User: The target is Minor tail protein.

Target sequence: MSELVYRAKASLEGTTPGPWQVVGYGNIQPETVGEHPPIGKIYGKGNQQFIAAARQLVPELISEIEALEWTLAKVTASWKRLLAAGATDE

Starting binder sequence: SALSLTVILIAIALHGILEAIQTIVIRKYKKTKRKVKKGGSKKDKRKLKKLGRVIKENAEDIKDVKEFIKKRIKKHEAEEAAEAAAEAAAQ

Folding the sequences together gives this model.
Amino acid sequence: MSELVYRAKASLEGTTPGPWQVVGYGNIQPETVGEHPPIGKIYGKGNQQFIAAARQLVPELISEIEALEWTLAKVTASWKRLLAAGATDE
Amino acid sequence: SALSLTVILIAIALHGILEAIQTIVIRKYKKTKRKVKKGGSKKDKRKLKKLGRVIKENAEDIKDVKEFIKKRIKKHEAEEAAEAAAEAAAQ
């Protein structure tokens, strides 16, 4: 598993479940009203939008990377099987 | 999204590599099978059984990757169709 994916997953542990949204004057909170406390206040509209979006984007990027790693693992396993079967032939 | 399409294209290429590997294994299997028919050794018979197992395992992986690609293509096409419909409705 790549170090990047490990670190990304670790950064999500203990965080409030997403999706997140911006409400009022820069307050970040989960879209599920009443289940969790607000996360905090962020200054700057661009910063607010990025932080709220990131809680969904990070898991989505992880999912795409894991799909690639799964597929690559299939090819790697197939290659290893070929080498193991053919190593004594040549 | 552009990342989703890239993942699909890479998976297609990897599927092609799986098929190429399987072709090689099948060629070795057929060659070994002929040796066994001509009075092959105990070692040749064990190699034939091992290659048969590899063919089966590779075939399962090839099937899994193909099904994954089909699902991702359908998802990507549905997402593009939904975006196009939404854009048209907004105009």

Model: All structures and outcomes here are computed, so the effect of each substitution is inferred from prediction rather than measured.

User: What does E57Q do in the binder's second helix?

Model: The prediction is essentially unchanged. E57 lies against the target's R81 and forms a salt bridge with it. Glutamine keeps the contact but gives up the charge pairing, which suggests that this bridge is dispensable. The starting design remains the incumbent.

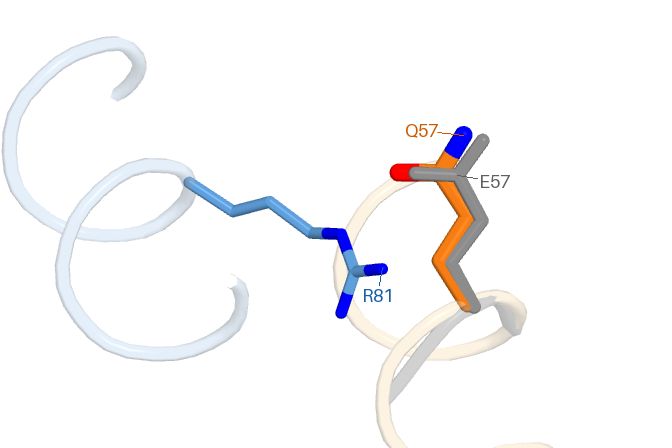
Close-up of E57Q, with the old side chain in gray, the new one in orange and the target's R81 in blue. Dashes in these pictures mark polar contacts in a single prediction; the description keeps to bonds found in a majority of the models.

User: What about K47N, earlier in that helix?

Model: The mutant comes out level with the incumbent and is not kept. K47 touches and forms a salt bridge with D89, in the target's terminal loop. The shorter, neutral asparagine makes a hydrogen bond to D89 instead, and either polar contact seems to serve.

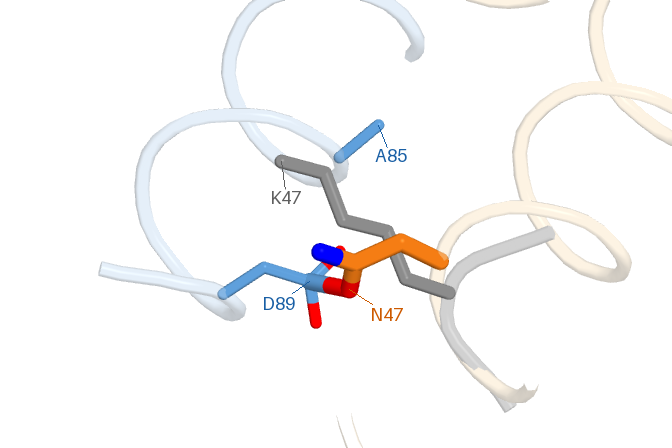
Close-up of K47N with the target's A85 and D89.

User: And L3I, in the binder's opening loop?

Model: Predicted binding stays about the same. L3 rests against the target's E64, whereas isoleucine, which branches nearer the backbone, only grazes L61 and E64. The looser contact has no evident cost, and L3 stays.

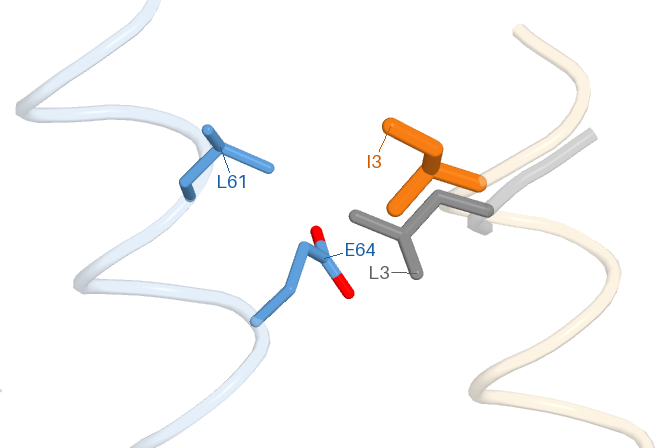
Close-up of L3I with the target's L61 and E64.

User: How does A11I fare in the first helix?

Model: The modelled interaction gets much stronger. A11 scarcely reaches the target's T71, while isoleucine sits against both A67 and T71. The larger nonpolar side chain probably fills space that alanine leaves empty, burying more of the target helix. The binder's V25 loses contact with the target's L82, but the mutant still becomes the incumbent.

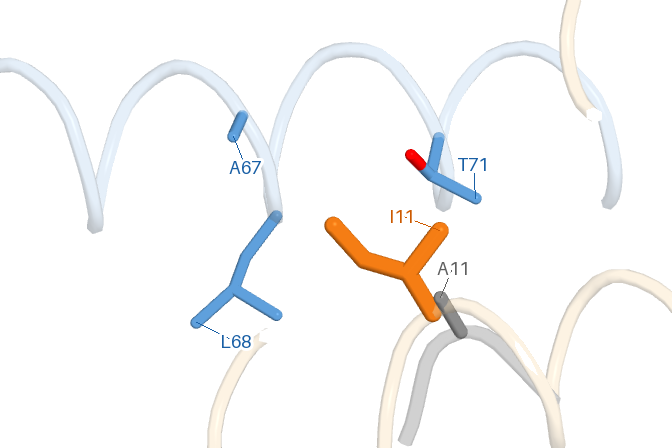
Close-up of A11I with the target's A67, L68 and T71.

User: With I11 in place, what does K50R do?

Model: It makes no appreciable difference to the prediction. K50, in the second helix, leans on the target's A85. Arginine keeps the positive charge but only brushes that alanine, which offers no charge to pair with. The binder's I21 gains contact with the target's L82, without a net benefit, so K50 stays.

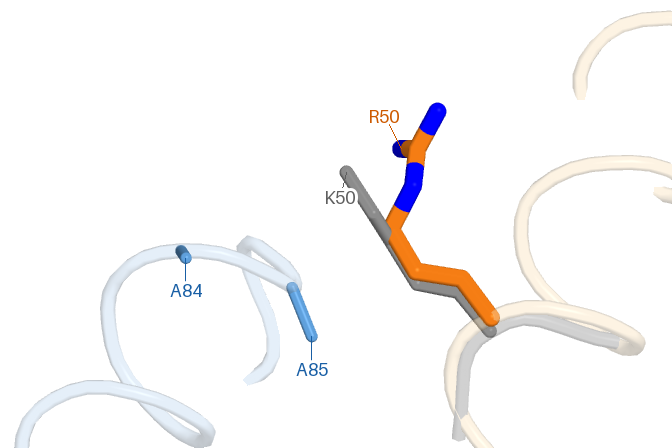
Close-up of K50R with the target's A84 and A85.

User: What happens with K47L?

Model: The modelled interface neither improves nor deteriorates. In the current incumbent, K47 only skims the target's A85, G86 and A87. Leucine makes fuller contact with A85 and D89, but is not adopted. Since asparagine is also neutral in effect, this position at the edge of the interface appears indifferent to polarity.

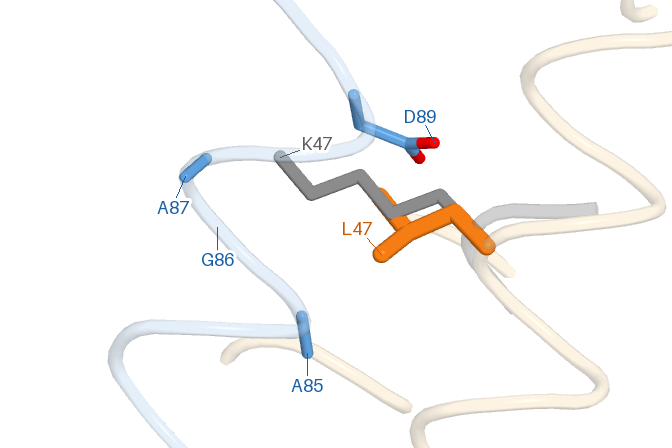
Close-up of K47L with the target's A85, G86, A87 and D89.

User: Does E57Q behave differently now that the binder carries I11?

Model: The prediction is again about even. Glutamine stays against the target's R81 and this time replaces the salt bridge with a hydrogen bond. The binder's D61 also pairs with R81 in the starting design, which may explain why the charge at 57 is expendable. The incumbent keeps E57.

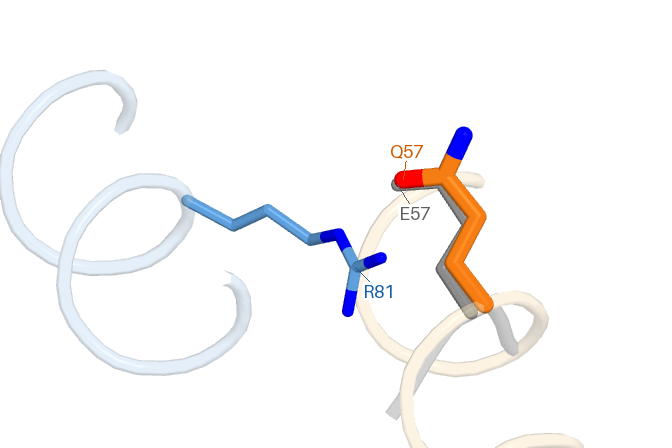
Close-up of E57Q with the target's R81.

User: What is the effect of V7R in the first helix?

Model: Predicted binding is weaker. V7 touches the target's E64 and L68. Arginine forms a salt bridge with E64 but loses L68. Elsewhere, the binder's I11, V25 and N58 pick up contacts with the target's L68, L82 and S78, respectively. An exposed charge pair is probably a poor exchange for a compact nonpolar group beside L68, and V7 stays.

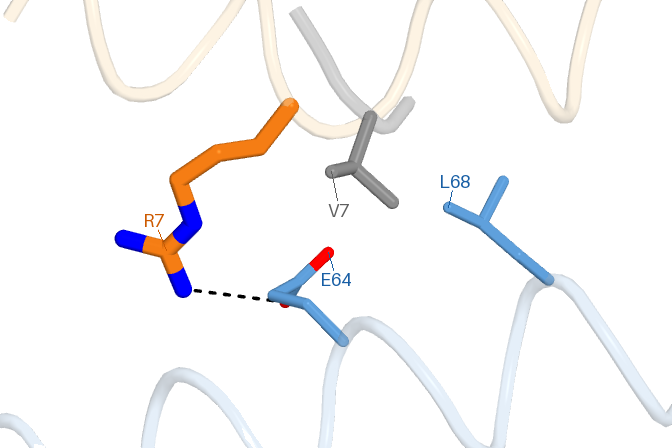
Close-up of V7R with the target's E64 and L68.

User: And V54Q, in the second helix?

Model: This mutant comes out behind in the prediction. V54 lies against the target's R81. Glutamine keeps that contact and adds a hydrogen bond to the R81 backbone, so the contacts alone do not explain the decline. One possibility is that shielding a polar amide from water costs more than the bond returns. V54 is retained.

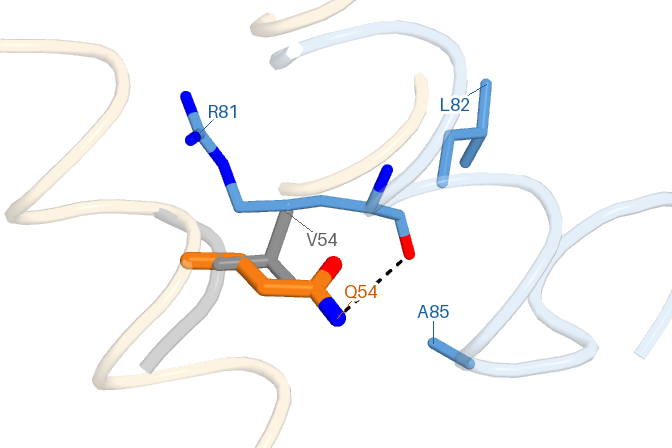
Close-up of V54Q with the target's R81, L82 and A85.

User: What do I21L and K28A do together in the first helix?

Model: The modelled interface improves, and the double mutant becomes the incumbent. I21 touches the target's S78 and W79, and leucine keeps both while also reaching L82. K28 touches the target's A87 and hydrogen bonds to its backbone, whereas alanine keeps only the nonpolar contact. The binder's V25, K47 and L51 also gain contacts with the target's L82, G86 and A85, respectively.

This end of the target helix may fit more snugly between the binder's helices, but neither substitution is tested alone, so the credit cannot be divided.

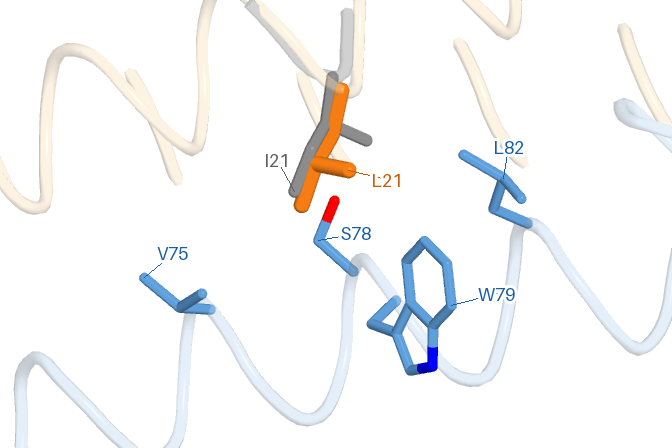
Close-up of I21L with the target's V75, S78, W79 and L82.

User: What about L14Q with I24R, also in the first helix?

Model: The pair is computed to be unfavorable and is not carried forward. L14 nestles among the target's T71, L72 and V75, and glutamine loses L72. Arginine at 24 touches the target's L82, as isoleucine does. The binder's R27 gains contact with the target's E90, while K47 and L51 lose the target's G86 and A87, respectively.

Both substitutions put polar groups against a largely hydrophobic surface. That is a plausible cause, though either one could be responsible.

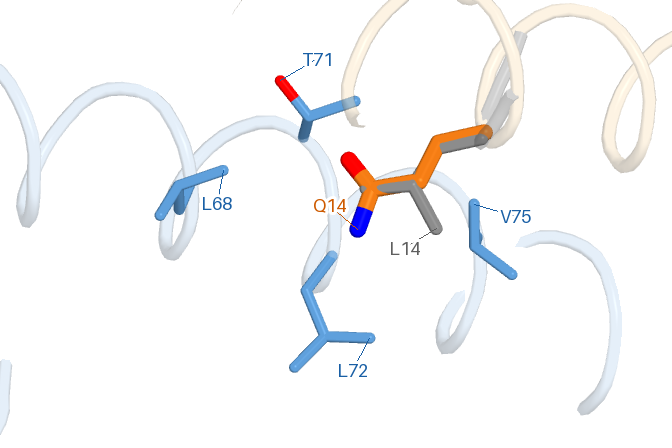
Close-up of L14Q with the target's L68, T71, L72 and V75.

User: How does I11F compare with the incumbent?

Model: The modelled interaction gets weaker. Phenylalanine keeps isoleucine's contacts with the target's A67 and T71 and adds L68. However, the binder's V7 loses the target's E64 and L68, and the binder's I10 loses L68 too. The rigid ring may prop its neighbors away from the target. I11 stays, apparently a better size than either alanine or phenylalanine.

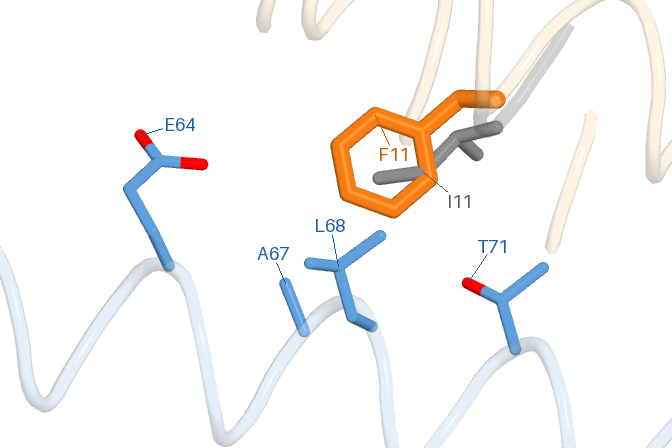
Close-up of I11F with the target's E64, A67, L68 and T71.

User: What does the binder substitution E87A do?

Model: Predicted binding is practically unaffected. This position lies near the far end of the second helix, where neither glutamate nor alanine makes lasting contact with the target. The incumbent is unchanged.

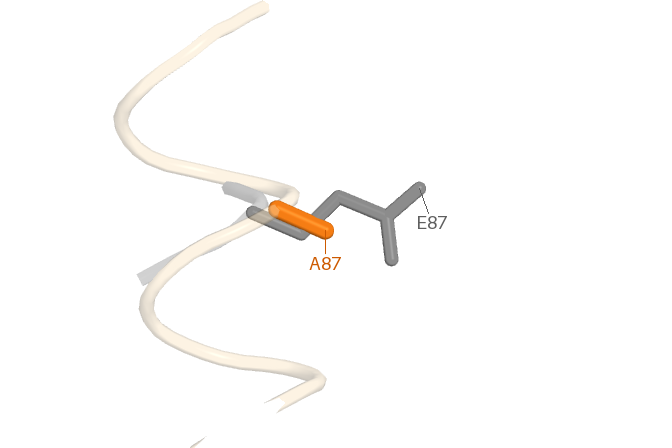
Close-up of E87A, with no target residue near enough to be drawn.

User: And R72M, in the same helix?

Model: It comes out ahead in the prediction and becomes the incumbent. R72 hydrogen bonds to the target's S63, including its backbone, and forms a salt bridge with E64. Methionine has no persistent target contact at all. Instead, the binder's L3 gains contacts with S63 and A67, and the backbone of the binder's S4 hydrogen bonds to E64.

The benefit therefore looks indirect: removing arginine may let the binder's opening loop settle onto the same patch.

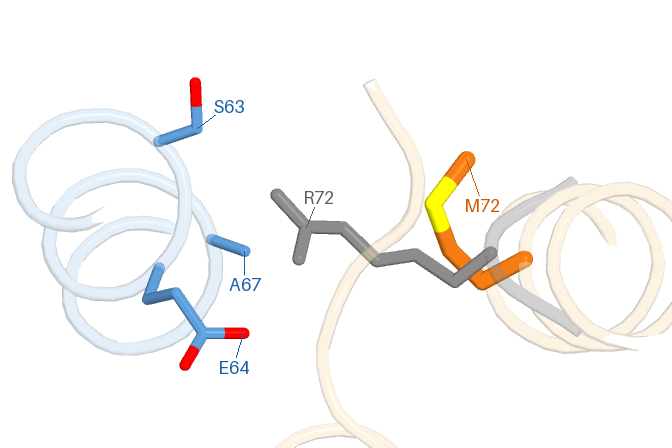
Close-up of R72M with the target's S63, E64 and A67.

User: What happens with N58A, midway along the second helix?

Model: The modelled interface deteriorates sharply. N58 hydrogen bonds to the target's S78 and R81. Alanine can make neither bond and touches L82 instead. The surroundings shift as well: the binder's L14, L18 and L21 lose the target's V75, K74 and S78, respectively, while I17, L18 and K47 gain the target's W79, S78 and D89.

Asparagine's bonds probably hold the helices in register, so their loss disturbs the nonpolar contacts too. N58 stays.

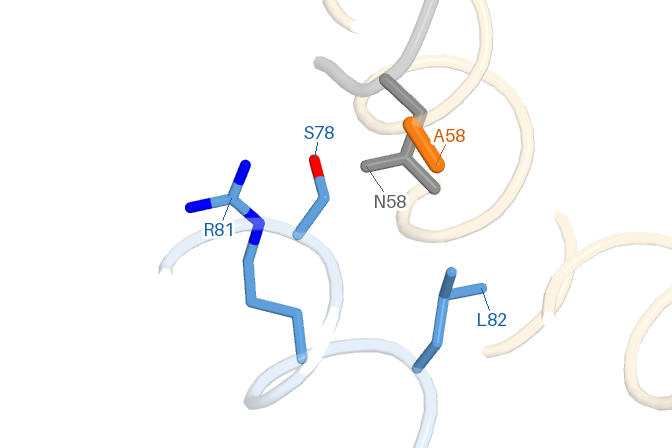
Close-up of N58A with the target's S78, R81 and L82.

User: How do V7I and F68G fare as a pair?

Model: Predicted binding is weaker, and the incumbent stands. Isoleucine at 7 touches the target's E64 and L68, just as valine does. In the second helix, F68 rests against the target's A67 and W70, and glycine loses both. The binder's L3 also loses the target's S63, E64 and A67, while I11 and V65 gain the target's L68 and T71, respectively.

Replacing an aromatic ring with glycine, which tends to destabilize helices, is the likelier cause, but the pair does not isolate it.

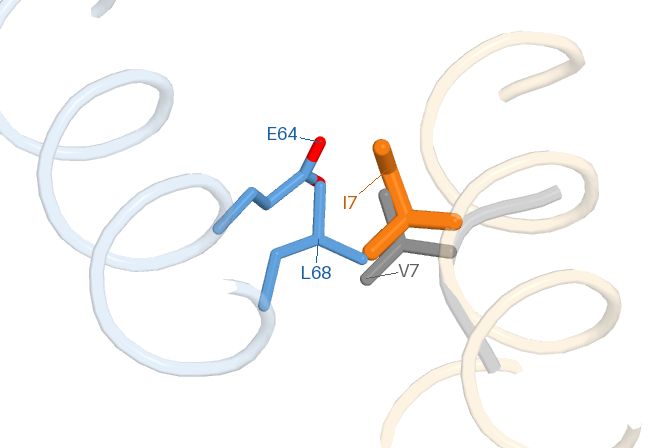
Close-up of V7I with the target's E64 and L68.

User: What does E57Q do on the present incumbent?

Model: The prediction hardly moves. Glutamine again stays against the target's R81, trading the salt bridge for a hydrogen bond. The binder's N58 loses its bond to the target's S78 without a clear penalty, so the large effect of N58A may not rest on that bond alone. E57 is kept.

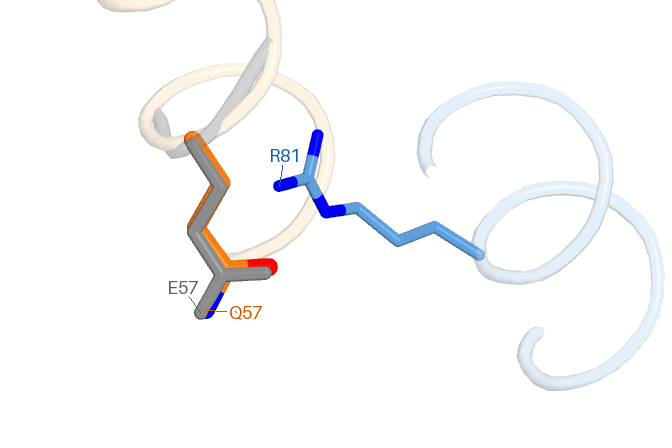
Close-up of E57Q with the target's R81.

User: Which design is best overall?

Model: The best carries A11I, I21L, K28A and R72M. Its predicted binding is far stronger than the starting design's, and its interface is modelled with confidence.

Final binder sequence: SALSLTVILIIIALHGILEALQTIVIRAYKKTKRKVKKGGSKKDKRKLKKLGRVIKENAEDIKDVKEFIKKMIKKHEAEEAAEAAAEAAAQ

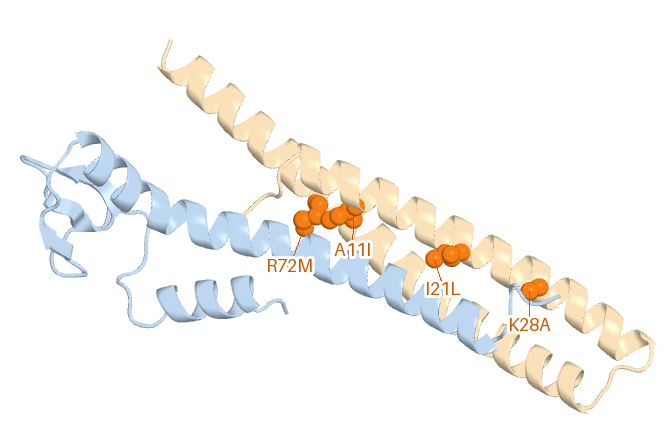
The whole final complex, with the target in pale blue, the binder in pale orange and the side chains that differ from the start as orange spheres.

User: What does this target want from a binder?

Model: The predictions favor two helices running along the target from S63 to A87, with the first supplying a nonpolar face. The binder's V7, I10, I11 and L14 cover the target's A67, L68, T71 and V75, while L18, L21, I24 and V25 continue the strip toward W79 and L82. Position 11 does best with a medium-sized branched side chain, and position 7 with a compact nonpolar one. L21 and A28 are favored as a pair.

On the second helix, the strongest predicted preference is for N58, whose amide bonds to the target's S78 and R81. Valine is preferred to glutamine at 54. F68 against the target's W70, and D61 paired with the target's K74 and R81, look worth keeping, though neither is tested alone. Position 72 does better with methionine than arginine, apparently leaving S63 and E64 to the binder's opening loop. Binder positions 3, 47, 50, 57 and 87 tolerate the substitutions tried.

The predictions argue against polar or charged groups in the nonpolar strip, an oversized ring at 11, and removing the amide at 58. They also suggest that a salt bridge or hydrogen bond is not worth having if it comes at the expense of a close nonpolar fit.